Designing a minibinder for a Bacteroidaceae xylanase

Target xylanase, possibly a single domain: MKVMTKLMFSALCAAAVMASASAQDKSVMLSNGIKYVDVPYVAHTLEVDGPEELIINCDEVDCTTLVEYILAESLTPKQANGDISESAFADNLQKIRYRDGKIDGYTSRLHYIADWINNGVRNGFLKDMSASYCSDTEKLSISYMSSHPEQYKQLTNSKENVAKMKEIEKSLSGQTVHYLPKADLPVKGMPWIKDGDIIAIATNTPGLDVAHLGIAFYVNGKLTLLHASSTQKKVVVSKVALSQMLQDNSKWTGIRVLRMKK

Starting binder: DDDDDDDDDEDYDELVEKIIEYLKSGDFNFDDDDDGADIKEIFNFLMDTFGLDEDDALKVLLKIFKRLRPRFPFRRRR

Predicted structure:
Amino acid sequence: MKVMTKLMFSALCAAAVMASASAQDKSVMLSNGIKYVDVPYVAHTLEVDGPEELIINCDEVDCTTLVEYILAESLTPKQANGDISESAFADNLQKIRYRDGKIDGYTSRLHYIADWINNGVRNGFLKDMSASYCSDTEKLSISYMSSHPEQYKQLTNSKENVAKMKEIEKSLSGQTVHYLPKADLPVKGMPWIKDGDIIAIATNTPGLDVAHLGIAFYVNGKLTLLHASSTQKKVVVSKVALSQMLQDNSKWTGIRVLRMKK
Amino acid sequence: DDDDDDDDDEDYDELVEKIIEYLKSGDFNFDDDDDGADIKEIFNFLMDTFGLDEDDALKVLLKIFKRLRPRFPFRRRR
Repeated sequence: MKVMTKLMFSALCAAAVMASASAQDKSVMLSNGIKYVDVPYVAHTLEVDGPEELIINCDEVDCTTLVEYILAESLTPKQANGDISESAFADNLQKIRYRDGKIDGYTSRLHYIADWINNGVRNGFLKDMSASYCSDTEKLSISYMSSHPEQYKQLTNSKENVAKMKEIEKSLSGQTVHYLPKADLPVKGMPWIKDGDIIAIATNTPGLDVAHLGIAFYVNGKLTLLHASSTQKKVVVSKVALSQMLQDNSKWTGIRVLRMKK
Repeated sequence: DDDDDDDDDEDYDELVEKIIEYLKSGDFNFDDDDDGADIKEIFNFLMDTFGLDEDDALKVLLKIFKRLRPRFPFRRRR
């Protein structure tokens, strides 16, 4: 082992000289995301008593807040000292999480990923890669939250919030979106899916469009997923291909692919 | 067996520390000022140069970035 360590160090120096000449295809999203591995999965970190507010909790994430923190960080320029501005990060996070960046009660938080994607595209920080590359489509039928108000703290006792969610659901329903069916996703991914792309996993759950989010990560030519896993209770890089994850879950039907734009 | 445990942990811990030192010297970009770190190239380097299989190379890569995990930019709740 001591000899192997010395050999590894020498080989590392030589290979790094070659690698430094090839800085193509880097992803700031993946770089910022991989640092979250092992962060605990915790649901409902945004659900507080009282008025809706911007909450920053990078120590406890779910599948959505993980992606939001990665995206907010990736949109925020580094300062001269290598850190990002707290206020600039918070501004970006607010633009990502709230419709047109405006906090106006619980329903201004983008609960449906279709709404979250529409907001990102409309405001110029996401590109819908599935719209560019996929011929398959789905017609959205969104009703899950208003049909299950007992599952949501801020809906259980607020007929006003339920009514507002129904209006949002109505505005999303009937929209046609492009996606890649799971039968068409190979183990090796697709040439147009890149490291750091946001992967939204489509579902056949009635009234719901997306069941899960993560970040694309190619490992030895296999497309995997960096994500907050409720099953593994933490942020992980999946040991199985994304295509296998989809095949192993009968409710997961395919993916939408989004890319950060600056 | 004591050798197996020591070898596995010692290899990864020592290897990770030396890789971190090397990468901080500037040949791979960890503190990206525009494009992000060379994660894919580091991963492939681990497999190609040290003969690690995919699972071990990923394990080492994640240990590297876990040790380089900065404080998250904002660790607060209201």

All structures and binding effects here are model predictions, so experiments might show something different.

1. What happens when the binder takes D35Y in a loop and F43V in helix 2? The variant is a poorer predicted binder than the starting design, which remains the current lead. D35 only grazes target K26, S27 and V28, while F43 rests on target V219. The variant cannot be placed reliably, so either the bulky tyrosine or the smaller valine could be responsible.

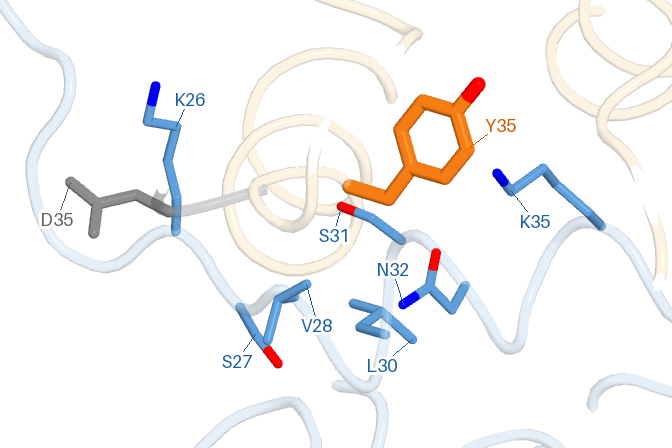
D35Y near target K26, S27 and V28, overlaid on the earlier pose, with the old side chain gray, the new one orange and target residues blue. Throughout, dashed lines are the polar contacts of just the one model drawn; the discussion ignores those that don't recur across predictions.

2. How does the binder respond to Y22R in helix 1 with R69H in the C-terminal loop? It is a comparable predicted binder, and neither substitution is kept. Y22 lies against target L12, C13 and A16, whereas arginine finds no lasting partner. Histidine at 69 still touches target K35 but loses arginine's hydrogen bonds to the K35 and V37 backbone. The pose moves, and these contacts appear dispensable at this stage.

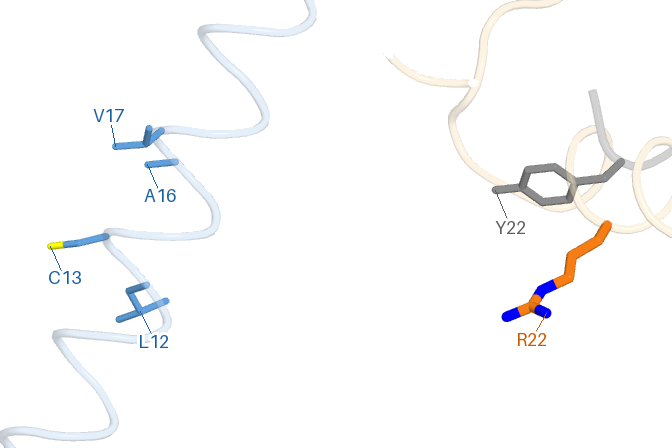
Y22R beside target L12, C13 and A16.

3. What does F65P do in helix 3? It gives a poorer predicted binder and is dropped. F65 covers target I34, and the proline variant has no dependable placement. Proline removes the aromatic ring and cannot donate a helical backbone hydrogen bond, so it may harm both the contact and the helix.

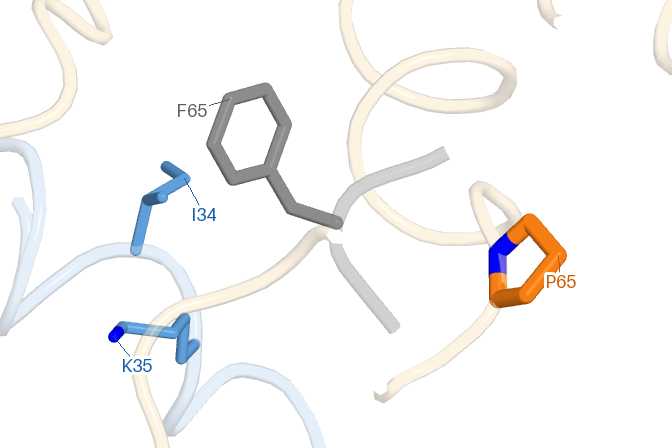
F65P near target I34 and K35, overlaid on the earlier pose.

4. What follows from the loop substitutions D32Q and F74W? This variant is a better predicted binder and becomes the current lead. D32's faint contact with target K78 disappears, and where F74 meets target I56, E86 and F89, tryptophan only brushes I56. The pose shifts, however: binder E54 gains a hydrogen bond to target N220, and binder R75 a salt bridge to target E60. The benefit may lie in this rearrangement, though neither substitution can be credited alone.

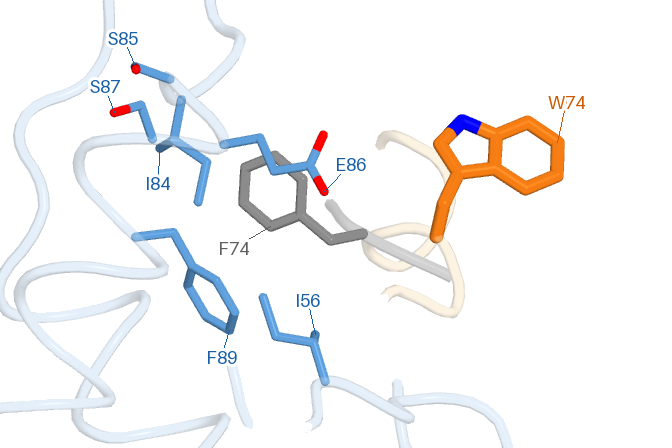
F74W with target I56, E86 and F89.

5. How does E14W in helix 1 fare? The result is a poorer predicted binder, so E14 stays. The glutamate has no persistent target partner, and the variant's position is uncertain. The contacts do not explain this loss.

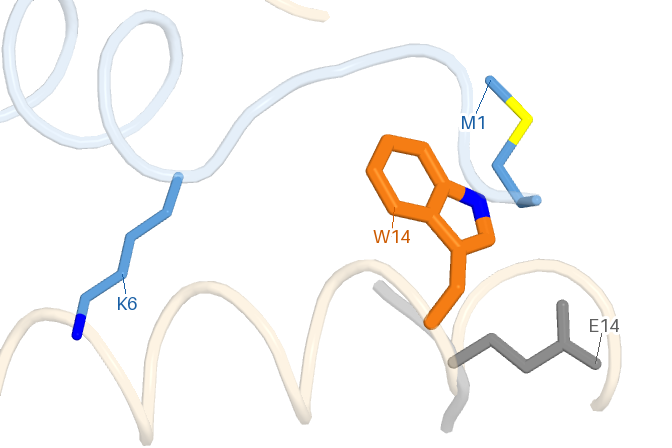
E14W near target M1 and K6.

6. What if E54W in helix 3 accompanies R76K in the tail? Together they make a far poorer predicted binder, and both are discarded. E54 hydrogen-bonds to target N220 and pairs with K222, while R76 forms a backbone hydrogen bond with target I56 and a salt bridge with E86. No reliable complex emerges. Tryptophan removes a negative charge and lysine keeps a positive one, making E54W the likelier, but unproven, cause.

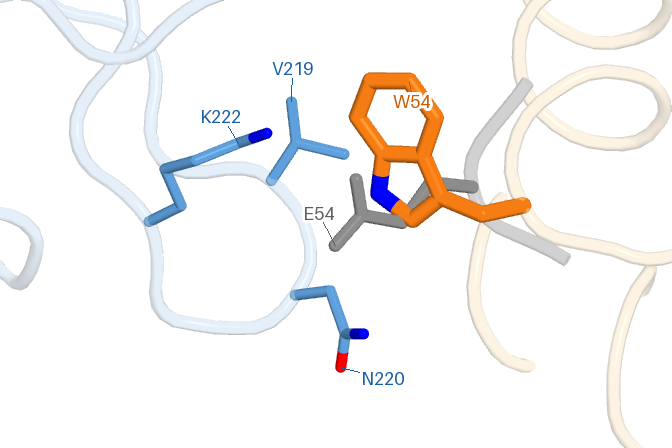
E54W beside target V219, N220 and K222.

7. What comes of D31N in a loop and L58R in helix 3? The variant is a much poorer predicted binder, leaving the current lead in place. D31 forms a salt bridge with target K78, and L58 touches target V237. The variant finds no clear site. Neutralizing the aspartate and putting a charge against a hydrophobic surface could each contribute.

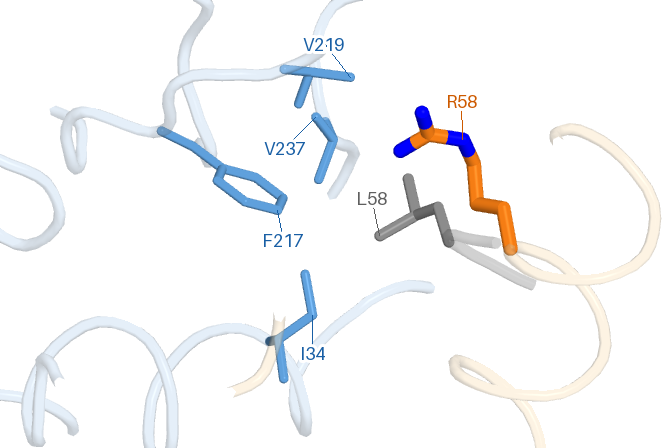
L58R among target I34, F217, V219 and V237.

8. How does the binder take A37E just before helix 2 and E41R within it? It becomes a far poorer predicted binder, and the pair is set aside. The A37 backbone hydrogen-bonds to target S31, and E41 lies against target S20. With no trustworthy pose, crowding at 37 and charge reversal at 41 both remain possible explanations.

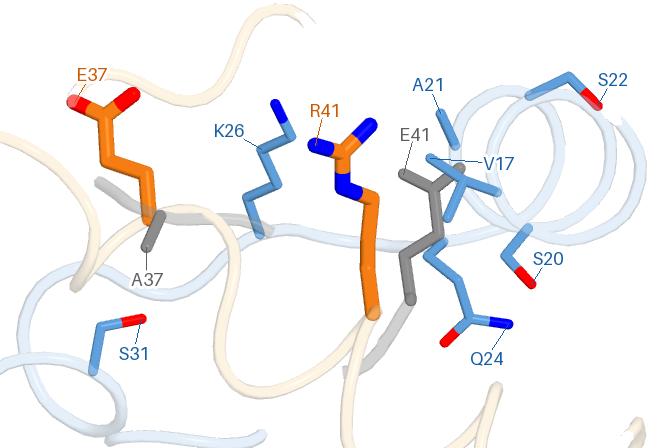
A37E and E41R near target S20, S22, K26 and S31.

9. What is the effect of the loop substitution D34E? It yields an about equally good predicted binder and is not carried forward. D34 hydrogen-bonds to the backbone of target K78 and, through its own backbone, to target K262. The longer glutamate instead forms a salt bridge with K262, as the pose shifts and the tail exchanges partners. These gains and losses seem to cancel.

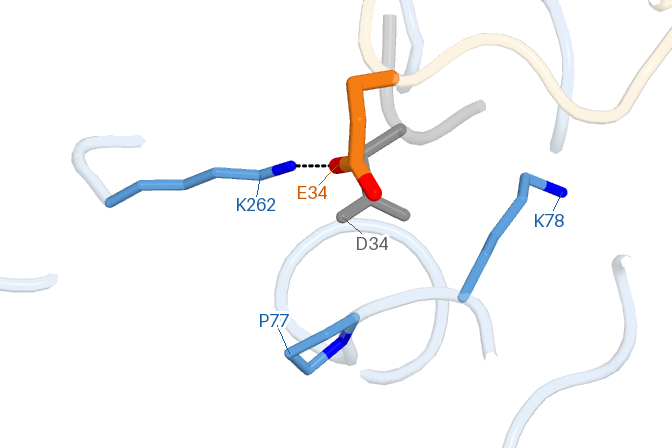
D34E with target P77, K78 and K262.

10. What does K63R in helix 3 change? It produces a better predicted binder, which is now the current lead. Neither side chain keeps a contact with the target. In the shifted pose, binder D11, Y12 and L15 reach target V3 and M4, while binder L58 leaves target V237. Any effect is presumably indirect, and the contacts at 63 do not account for it.

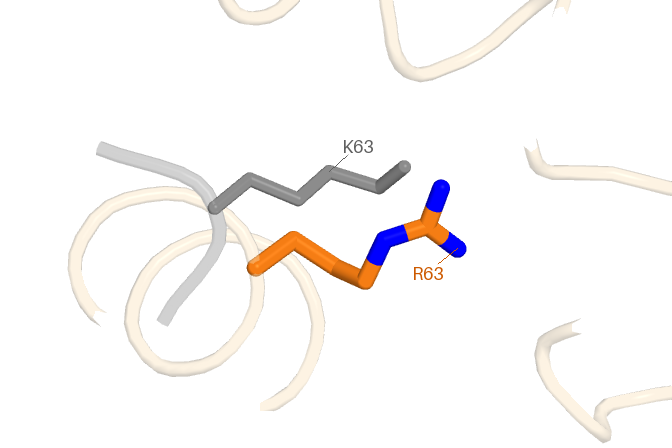
K63R, with no target residue close enough to draw.

11. What about I39Q in helix 2 together with W74T in the tail? A far poorer predicted binder results, and neither is retained. I39 nestles among target L30, S31, I34 and F217, and W74 in the current lead touches target E86. The variant has no convincing placement. Polar glutamine plausibly suits that largely hydrophobic patch badly, but the loss of the tryptophan ring may also matter.

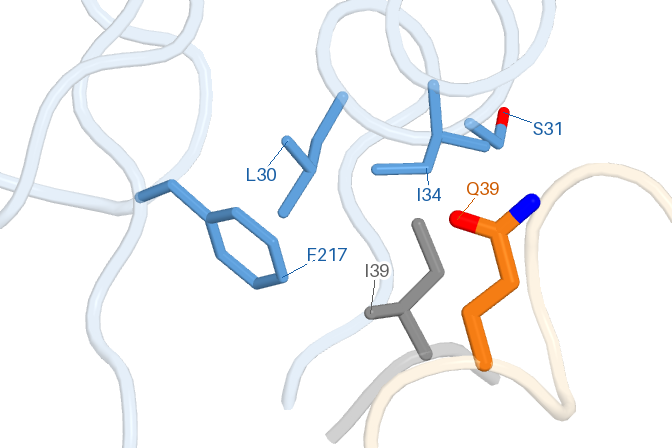
I39Q among target L30, S31, I34 and F217.

12. How does G36S, in the loop before helix 2, turn out? The variant is a much poorer predicted binder, so glycine stays. G36 skims target K26, S27, V28 and S31, and the serine variant cannot be positioned with confidence. Glycine may allow a close approach or a backbone turn that even a small side chain hinders.

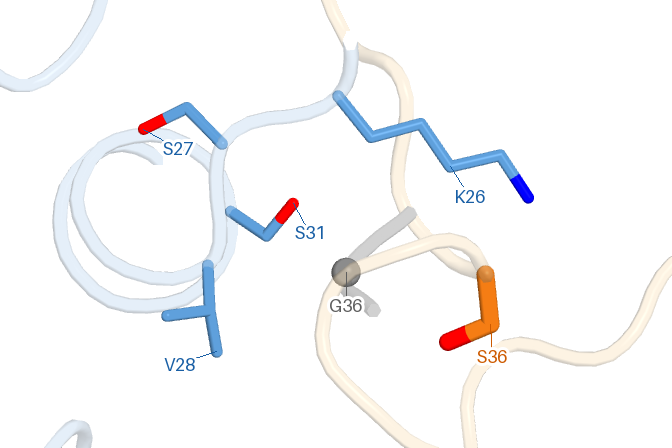
G36S near target K26, S27, V28 and S31, overlaid on the earlier pose.

13. What happens with the loop substitutions D35N and F72Y? They give a far better predicted binder, which takes over as the current lead. N35 only grazes target K26, making even less contact than aspartate. F72 touches target C58, E73 and I84, whereas Y72 lies against D83 and I84 and hydrogen-bonds to the I84 backbone. Binder R75 also gains a backbone hydrogen bond with target C58. Tyrosine's added hydroxyl may help anchor the tail, although its effect is not separated from that of D35N.

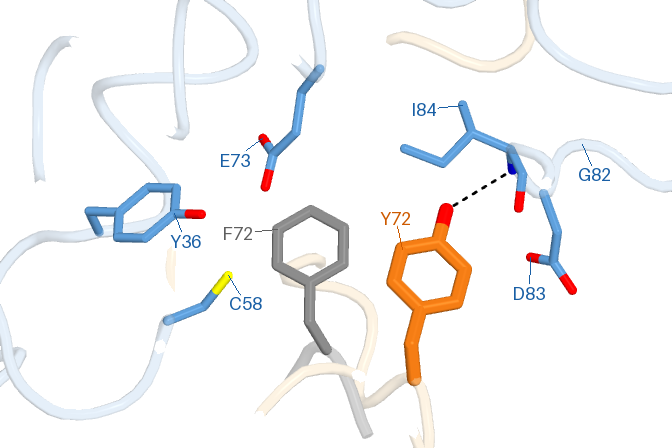
F72Y with target C58, E73, D83 and I84.

14. What does Y22K do in helix 1? The variant is neither a better nor a poorer predicted binder, and Y22 is kept. In this pose, neither residue holds on to the target. Binder R78 loses its salt bridge to target E53, with little apparent cost. As with Y22R, position 22 seems tolerant.

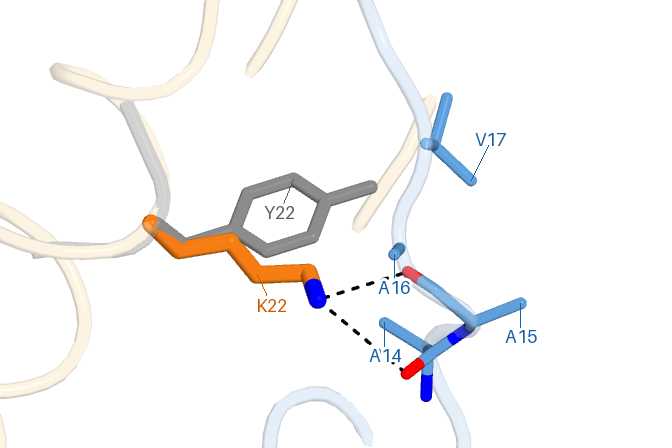
Y22K near target A14 to V17, with the old binder overlaid on the new pose.

15. What if G36S is combined with R69A in the tail? This is a far poorer predicted binder, and the current lead stands. Serine makes closer contact than glycine, hydrogen-bonding to target S27 and S31, but the pose shifts and binder A37 and D38 lose their bonds to target S31 and K26. Alanine merely brushes target K35, giving up R69's salt bridge to target D59 and hydrogen bond to the C58 backbone. G36S alone is already costly in variant 12, so the share due to R69A is unclear.

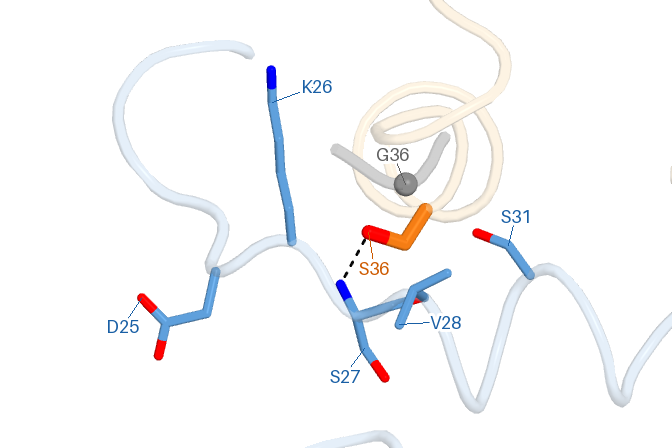
G36S near target K26, S27 and S31, with the old binder overlaid on the new pose.

16. How does the loop substitution D34M compare? It makes a much poorer predicted binder and is not adopted. D34 touches target P77 and hydrogen-bonds to the K78 backbone, while methionine only just reaches target K35. The binder shifts, again losing its bonds to target S31 and K26. Since glutamate is tolerated here, an acidic side chain probably helps seat this loop among the target's lysines.

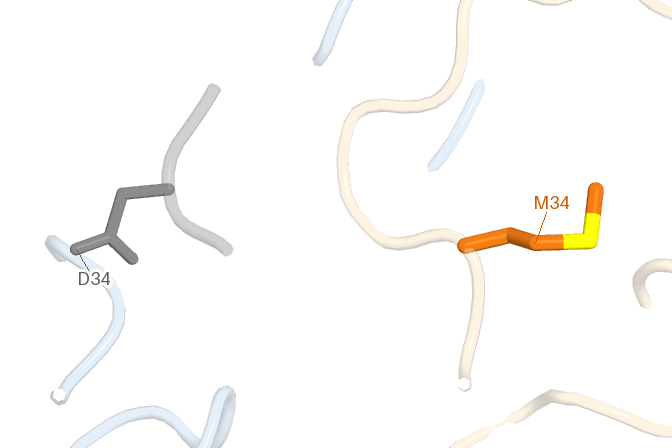
D34M, with the old binder overlaid on the new pose and no target residue close enough to draw.

17. What is the result of E54R in helix 3? The variant is a far poorer predicted binder, so E54 remains. Arginine still touches target V219 but trades the hydrogen bond with N220 for one to the S238 backbone. Elsewhere, binder K40 leaves target F217, and binder R69 comes near the like-charged target K78. Considered alongside E54W, this suggests that an acid suits the site near target N220 and K222 better than a larger neutral or positive residue.

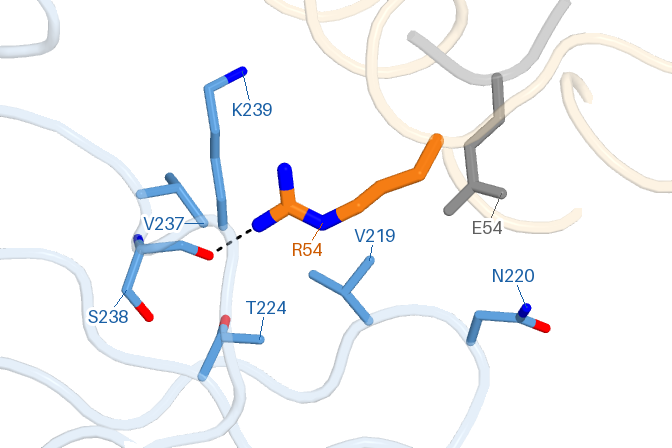
E54R near target V219, N220 and S238.

18. What do D31K in a loop and L62I in helix 3 bring? The pair gives a poorer predicted binder and is not kept. D31 forms salt bridges with target K35 and K78, but lysine has no stable partner. Isoleucine keeps leucine's contacts with target I34 and V37 and loses V237, and the pose shifts. Charge repulsion at 31 is a plausible cause, though the altered shape at 62 may contribute.

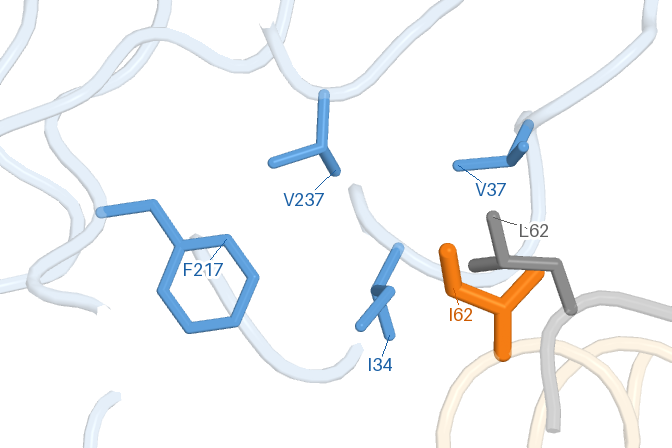
L62I with target I34, V37 and V237.

Variant 13 is the best design overall. It carries D32Q, D35N, K63R, F72Y and F74W, has a confidently modelled interface, and is a far better predicted binder than the starting design.

Final binder: DDDDDDDDDEDYDELVEKIIEYLKSGDFNFDQDDNGADIKEIFNFLMDTFGLDEDDALKVLLRIFKRLRPRYPWRRRR

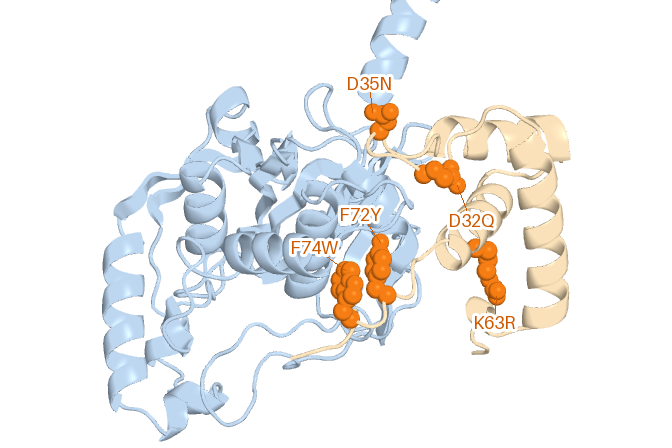
The whole final complex, with the target pale blue, the binder pale orange and side chains that differ from the start as orange spheres.

The predictions favor a hydrophobic center, with binder I39, F43, L58, L62 and F65 covering target L30, I34, V37, F217, V219 and V237. Around it, they favor acids at binder 31, 34 and 38 near target K35, K78 and K26, glycine at 36, and glutamate at 54 beside target N220. Binder K40 and K66 pair with target D195 and D38.

In the tail, the favored design sets Y72 and W74 against target I84 and its neighbors, while its arginines meet target E53, D59, E60 and E86. Many of these preferences rest on modelled contacts or paired substitutions, so they are tentative. The clearest things to avoid are serine at binder 36, methionine at 34, arginine at 54 and proline at 65, and polar or charged residues in the hydrophobic center also look unfavorable.